How can a small helical protein grip a surface that mixes greasy patches with charges of both signs? The epsilon chain of ATP synthase from Eubacteriales posed that problem at a site assembled from strands, loops and a helix, where covering a nonpolar side chain often meant approaching a charged one. The candidate partner was a 90-residue minibinder. All structures here, and all verdicts on whether a substitution strengthened, weakened or maintained binding, came from computation rather than measurement.

Target sequence: MNMAELKSNQFNLVIISPERKFYNAPVERVTFRTTEGDLGVLKGHIPLTVGLSSGHCKIQIDANTTHIGVIHGGFAEIQPDQVTILVDAAEWPDEIDVERAKRRMRKAEEIISSPTSGDLAIKRARYSMLKQMARIEVSSMKEGSSYRGEFLADEES

Starting binder: SREEDLEELLRFIRSLSPEEKSEFAAELRAIRNETEFRIVAMEMLIILASSLLEVDPGRREEKNEIVRAMMRVLASDDPEDKREIERALE

A model of the two together, with the target as the first chain:
């Protein structure tokens, strides 16, 4: 998408993980969880760099279309006409293997509660627990319907 | 630049304790796939860099710069990165 085709209320959103370019298109708004709390970004936001926490990521394409995914640890680099999000992983709801996420969460709980676990192992387990909780939360929302049910309901059929 | 980001990443890795380096290296040793290597490396580095805030919240800007450098390097697909990271963990 070249910059000459942006609408006046749009900015370019790029979300990249080592696995793939998860998102790359103009949007009106993006909302995600930072280490300081949730942040919503519109076109013209002042330059800002923030750290990310695992959580749902809401991507509003236009007034009637919003996508929901989950993103994990990384950072966001915010500019007035572009937001670049670099993360260790990102998934759409239908890509989430809920049973695997539950297994990983149980393994993390075992590590956290074990008296023999070292400090780094506990930190890794807590990080994993947050990732799996976010995945399960997003997967329990129907593909955009319970949280963004308007996305499907806004279709004029 | 990429070169500056890589050097900042390697500097951070070199600053880790012997125990942290050993655990980091152990997690990466079994990984053959380049993409999986980068994902696991990112996770470990995020966890280790976040520990800076636990000890000293005034280092938030330093942590953000380290995370930014790490993510920019690891989101790319330069094959030399794996080799450089492994060297820094020795």
């Amino acid at each position: 998408m070249n910059m000459a085709e942006l609408k006046s209320n749009q900015f370019n959103l790029v979300i990249i993980s080592p696995e793939r370019k998860f998102y790359n298109a103009p949007v009106e708004r993006v909302t995600f969880r930072t280490t300081e709390g949730d942040l919503g970004v519109l076109k013209g936001h002042i330059p800002l760099t923030v750290g990310l926490s695992s959580g749902h990521c809401k991507i509003q394409i236009d007034a009637n279309t919003t996508h929901i995914g989950v993103i994990h640890g990384g950072f966001a680099e915010i500019q007035p006409d572009q937001v670049t999000i670099l993360v260790d992983a990102a998934e759409w709801p239908d890509e989430i293997d809920v049973e695997r996420a539950k297994r990983r969460m149980r393994k993390a709980e075992e590590i956290i509660s074990s008296p023999t676990s070292g400090d780094l192992a506990i930190k890794r387990a807590r990080y994993s627990m947050l990732k799996q909780m976010a995945r399960i939360e997003v997967s329990s929302m129907k593909e955009g319907s319970s949280y963004r049910g308007e996305f499907l309901a806004d279709e004029e059929s | 630049s990429r070169e500056e980001d890589l050097e900042e990443l390697l500097r951070f890795i070199r600053s880790l304790s012997p125990e942290e380096k050993s655990e980091f290296a152990a997690e990466l040793r079994a990984i053959r796939n380049e993409t999986e290597f980068r994902i696991v490396a990112m996770e470990m580095l995020i966890i280790l860099a976040s520990s800076l805030l636990e000890v000293d919240p005034g280092r938030r800007e330093e942590k953000n710069e380290i995370v930014r450098a790490m993510m920019r390097v690891l989101a790319s697909d330069d094959p030399e990165d794996k080799r450089e990271i492994e060297r820094a963990l020795e």

In the starting model, binder helix 3 ran from the target's Pro18 loop to its helical residues Lys123, Arg124 and Tyr127. Binder helix 2 met target Leu120 and Arg124, while helix 4 lay against the strands carrying target Phe75, Glu77 and Leu86. A script chose the substitutions, and each trial was built on and compared with the running best, initially this starting design.

Trial 1, p.Met42Lys, was predicted to diminish binding sharply. Met42, in binder helix 3, had rested against target Pro18 and Asp88, whereas the lysine variant gave no reliable model of the complex. Lysine might seem a natural partner for an aspartate, but the cost of burying its charge beside the proline ring probably outweighed any attraction.

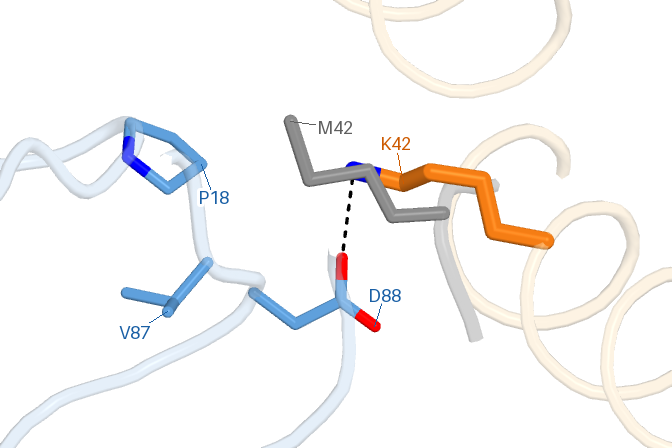
The binder's p.Met42Lys near target Pro18, Val87 and Asp88, with the old side chain gray, the new one orange and target residues blue. These views use one predicted model apiece and draw its polar contacts as dashes; the text goes by what most predictions agree on, which may be fewer bonds.

In trial 2, the calculation strongly disfavored p.Glu27Lys. From binder helix 2, Glu27 had leaned on target Arg124 and formed a salt bridge with it. After the charge reversal, the binder could not be placed with confidence, plausibly because an attraction had become a repulsion.

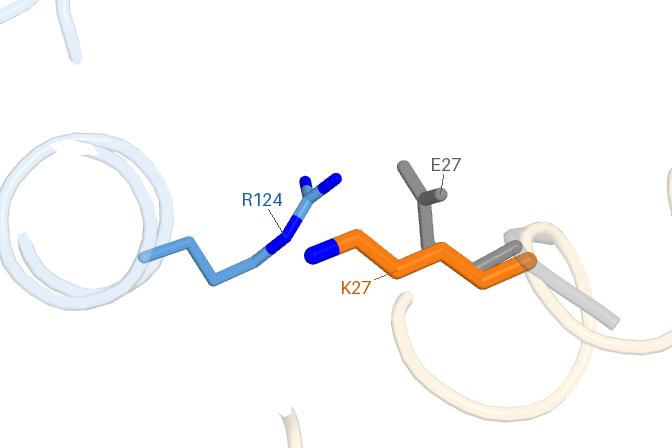
The binder's p.Glu27Lys beside target Arg124, with the variant overlaid on the earlier design's pose.

Trial 3 introduced p.Arg72Leu, which was expected to leave binding about the same. This helix 4 position gave up a salt bridge to target Glu77 and acquired a nonpolar contact with target Leu86. The two interactions may have been of similar worth, or both minor. The running best kept its arginine.

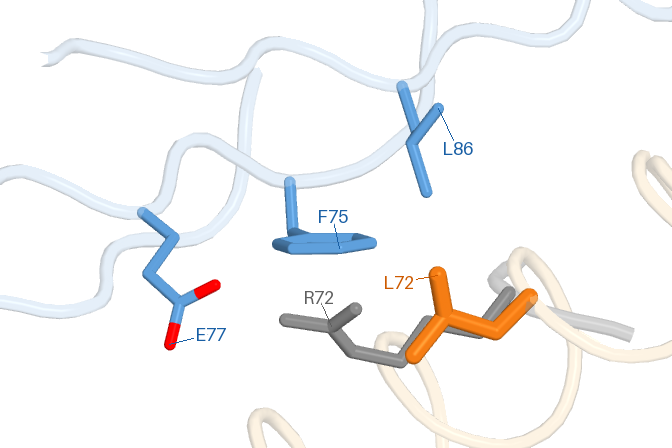
The binder's p.Arg72Leu with target Phe75, Glu77 and Leu86.

With trial 4 came p.Ile47Glu, expected to hurt a great deal. Ile47, in binder helix 3, had nestled against target Lys123, Arg124 and Tyr127, and the glutamate variant had no dependable docked arrangement. Lysine and arginine carry long hydrocarbon stems beneath their charged tips. Those stems and the tyrosine ring apparently made a better home for a nonpolar residue than for an acid.

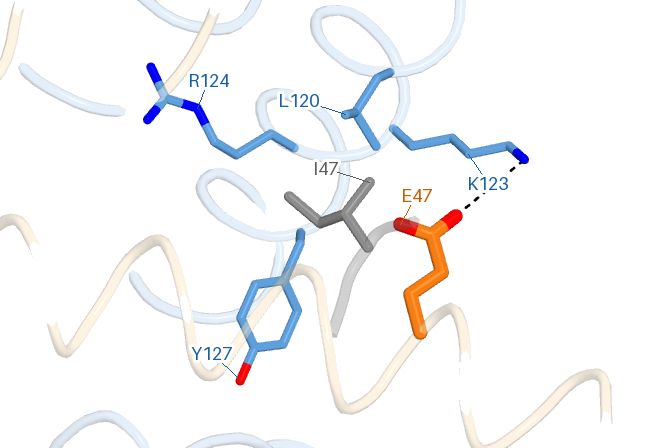
The binder's p.Ile47Glu among target Leu120, Lys123, Arg124 and Tyr127.

Trial 5 combined p.Arg38Met/p.Ile39Val/p.Ile47Leu, and predicted binding fell steeply. All three positions lay in binder helix 3, where Arg38 and Ile39 had covered target Pro18 and Ile47 had met the target helix. No trustworthy complex emerged. Valine shortened one side chain, leucine moved the branch point of another and methionine removed a charge, but the blame could not be divided among them.

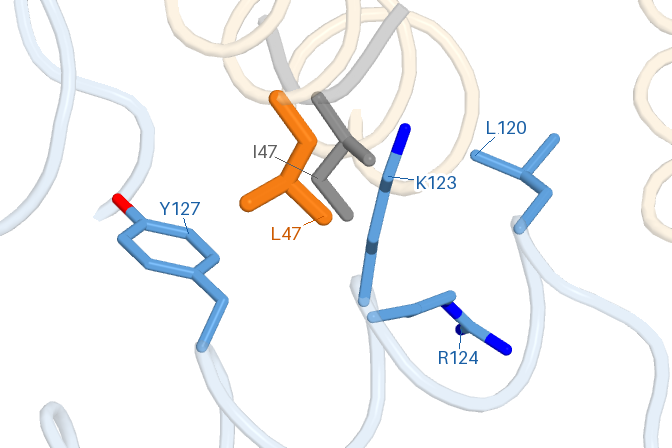
The binder's p.Ile47Leu among target Leu120, Lys123, Arg124 and Tyr127.

Trial 6, p.Met71Lys/p.Ala75Ser/p.Glu80Gly, was predicted to boost binding and became the running best. In binder helix 4, Met71 had lain across target Gly74, Phe75, Leu86 and Val87. Lys71 stayed against Leu86 and formed a salt bridge with target Glu77, a pairing that suited its nonpolar stem and charged tip. Binder Ala75 had only grazed target Ile16 and Leu86, and Ser75 made no lasting contact. Neither did position 80 in helix 5, before or after.

The binder also shifted on the target. Its Glu20 reached target Leu120, its Arg38 hydrogen-bonded to the backbone of target Pro18, and its Glu43 drew away from the like charge of target Asp88. The new salt bridge was an appealing explanation, but no substitution was tested alone, and all three were carried forward.

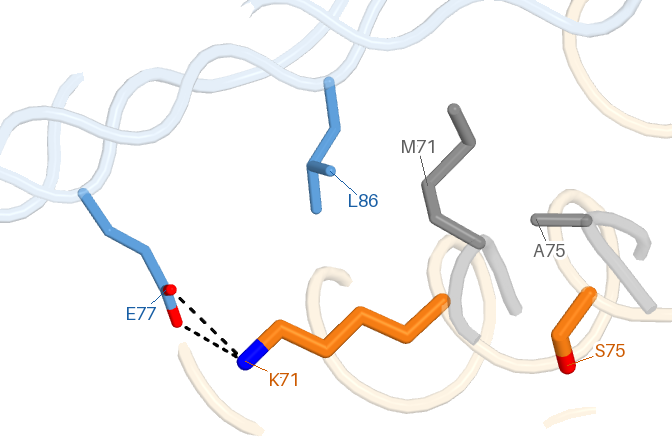
The binder's p.Met71Lys and p.Ala75Ser with target Glu77 and Leu86, the old binder overlaid on the new pose.

In trial 7, p.Glu43Lys/p.Arg60Lys/p.Arg83Gln was heavily disfavored by the calculation. In the running best, Glu43 of helix 3 had formed a salt bridge with target Arg124, Arg60 of helix 4 had brushed target Pro47, and Arg83 of helix 5 had made no stable contact. The variant could not be docked convincingly. Putting a positive charge opposite Arg124 was the likeliest cause, although this trial did not isolate it.

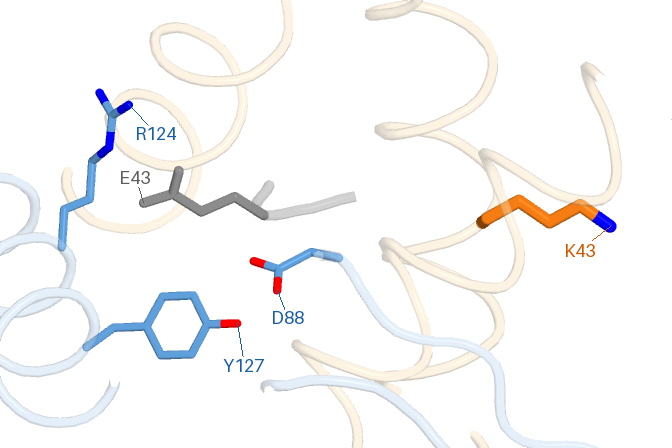
The binder's p.Glu43Lys near target Asp88, Arg124 and Tyr127, with the variant overlaid on the earlier design's pose.

Trial 8 tested p.Lys63Ile, which was expected to hurt. Both side chains at this helix 4 position lay against target Phe75, but the binder settled differently with isoleucine. Binder Ile46 gained contact with Phe75 and Ile47 with target Tyr127, while Glu20 left target Leu120 and Met42 left target Val87. Perhaps the short, branched side chain fitted the ring less comfortably than a flexible lysine did.

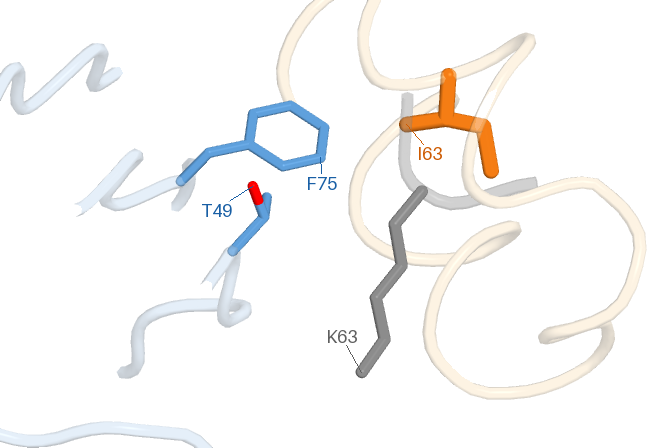
The binder's p.Lys63Ile with target Thr49 and Phe75.

For trial 9, p.Met70Gln, the prediction was a large loss of binding. Met70, also in helix 4, had covered target Gly74 and Phe75, whereas glutamine kept no steady hold on the target. The pose moved, and a new salt bridge from binder Glu43 to target Lys131 came alongside losses elsewhere. An amide was probably too polar for a patch formed by a glycine and an aromatic ring.

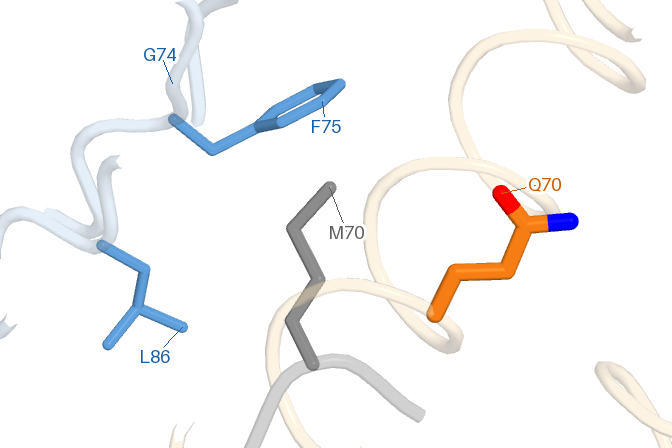
The binder's p.Met70Gln with target Gly74, Phe75 and Leu86.

Trial 10, p.Glu27Asp, was predicted to diminish binding greatly. The binder's glutamate had bridged to target Arg124, but aspartate, one methylene shorter, scarcely reached it. Binder Glu20 also lost target Leu120, and Arg38 lost target Pro18. Read with the lysine result, this suggested that position 27 needed both negative charge and sufficient length.

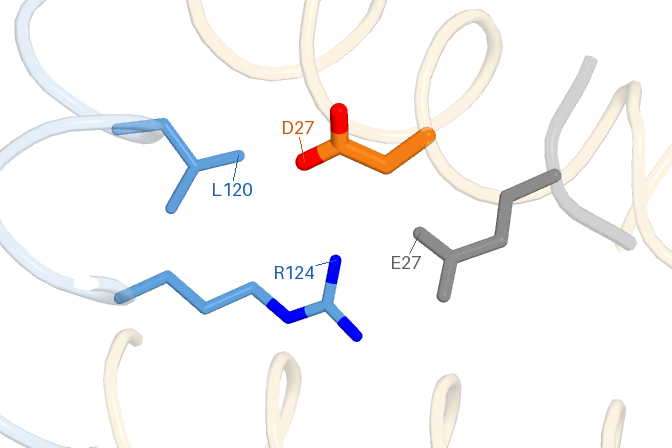
The binder's p.Glu27Asp with target Leu120 and Arg124.

The calculation came down hard against p.Val67Ile in trial 11. Val67, in binder helix 4, had sat against target Phe75 and Glu77, and with isoleucine no credible pose was found. The substitution added just one methylene, so the space against these strands may already have been full.

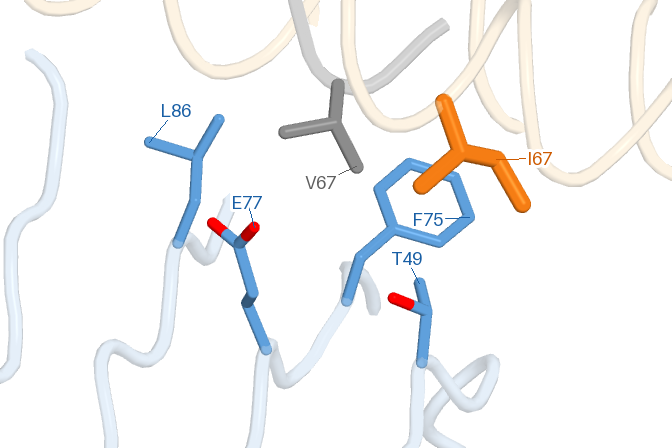
The binder's p.Val67Ile among target Thr49, Phe75, Glu77 and Leu86.

Trial 12 tried p.Arg60Lys alone, and it was expected to help, making it the new running best. Binder Arg60 had only skimmed target Pro47, and Lys60 had no persistent target contact, so local contacts did not explain the gain. Farther away, binder Leu16 met target Leu120 and Glu20 hydrogen-bonded to that leucine's backbone, while binder Glu23 lost Leu120 and Ile66 loosened from target Phe75. The result also suggested that the other substitutions had caused the decline in trial 7.

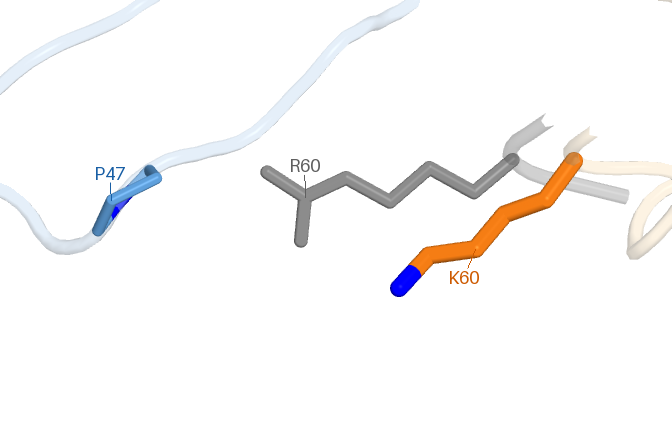
The binder's p.Arg60Lys with target Pro47.

In trial 13, p.Ile66Ala was expected to hurt badly. Ile66, in binder helix 4, had made only glancing contact with target Phe75, and alanine made no steady contact. That seemed too small a difference to account for the result. Binder Leu16 and Glu20 also let go of target Leu120, so the isoleucine may have supported the binder's own packing.

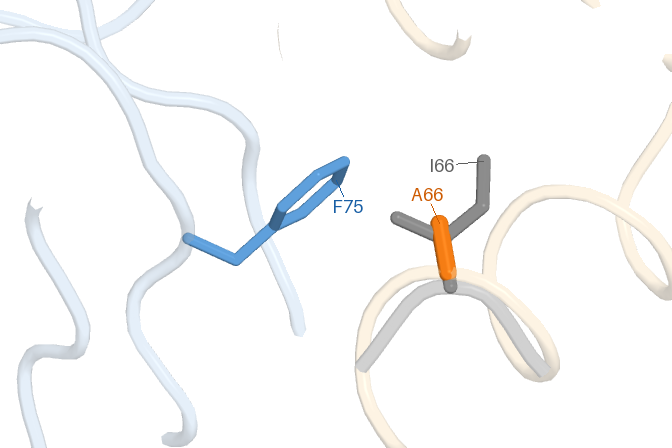
The binder's p.Ile66Ala with target Phe75.

Trial 14 brought together p.Arg38Glu/p.Glu43Tyr/p.Lys63Arg, which the calculation disfavored by a wide margin. Binder Arg38 had rested on target Pro18. Glu43 had formed salt bridges with target Arg124 and Lys131, despite sitting close to target Asp88, and Lys63 had touched target Phe75 while hydrogen-bonding to the backbone of target Thr49. The variant's placement was unreliable. Losing the bridges could have mattered, as could placing an acid near target Glu19, but the effects were inseparable.

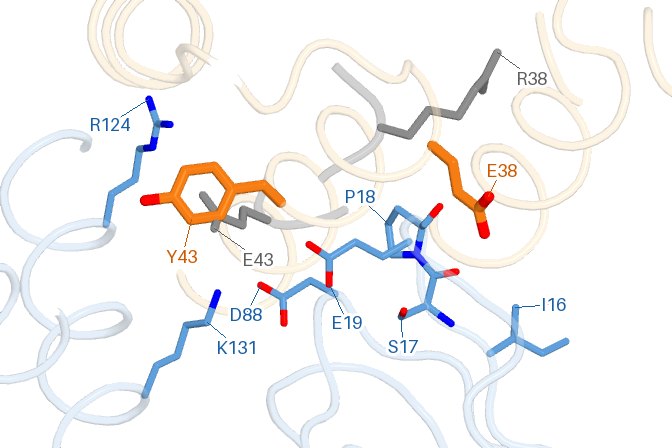
The binder's p.Glu43Tyr and p.Arg38Glu with target Ile16, Ser17, Pro18, Glu19, Asp88, Arg124 and Lys131, the variant overlaid on the earlier design's pose.

Trial 15, p.Leu16Phe/p.Glu27Arg/p.Arg38Gln, was predicted to diminish binding severely. In a binder loop, Phe16 lost the contact that leucine had made with target Leu120, and in helix 3, Gln38 lost target Pro18. Binder Arg27 still touched target Arg124 in the shifted pose, but like charges now replaced the salt bridge. That agreed with the earlier results at position 27, though all three substitutions could have contributed.

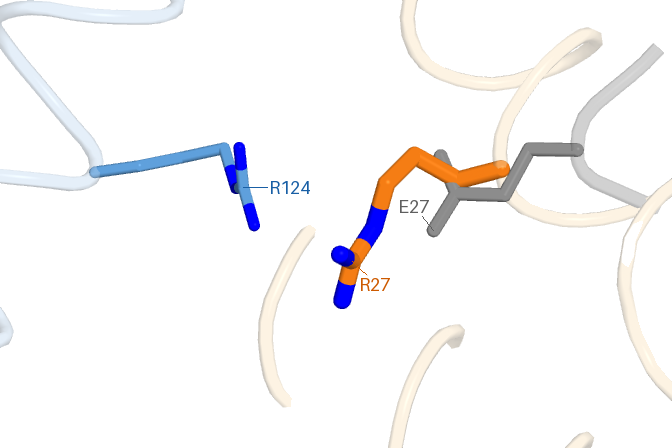
The binder's p.Glu27Arg beside target Arg124, with the old binder overlaid on the new pose.

The best design overall was that of trial 12, carrying p.Arg60Lys/p.Met71Lys/p.Ala75Ser/p.Glu80Gly. It was predicted to bind far better than the starting design, and its interface was modelled with confidence.

Final binder: SREEDLEELLRFIRSLSPEEKSEFAAELRAIRNETEFRIVAMEMLIILASSLLEVDPGRKEEKNEIVRAMKRVLSSDDPGDKREIERALE

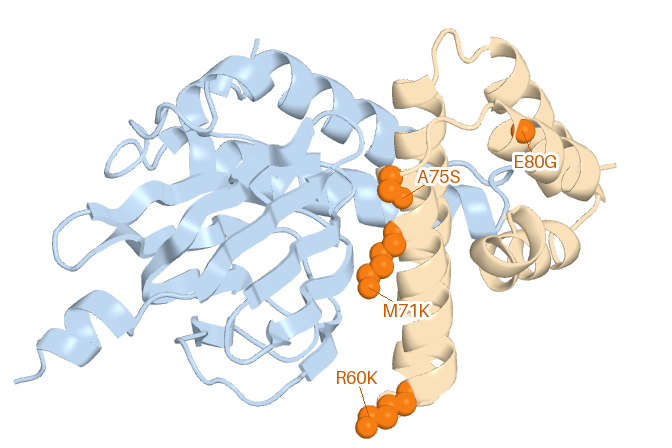
The whole final complex, with the target pale blue, the binder pale orange and side chains that differ from the start shown as orange spheres.

Against this target, the predictions favored well-fitted nonpolar side chains at the heart of the interface: binder Met42 by target Val87 and Asp88, Ile47 against the target helix, Met70 over target Gly74 and Phe75, and a compact Val67 beside that ring. They also favored keeping the bulk of binder Ile66 and a flexible lysine at position 63, and preferred lysine to arginine at 60 for reasons that remained unclear.

Among the charged contacts, the clearest computed preference was for a full-length glutamate at binder position 27, facing target Arg124. Binder Glu43 between target Arg124 and Lys131, Lys71 beside target Glu77, and Arg38 on target Pro18 were supported only by combined substitutions. The changes to avoid, by these predictions, were charges at binder positions 42 and 47, a polar amide at 70, extra bulk at 67, and a shorter acid or a positive charge opposite the target's Arg124.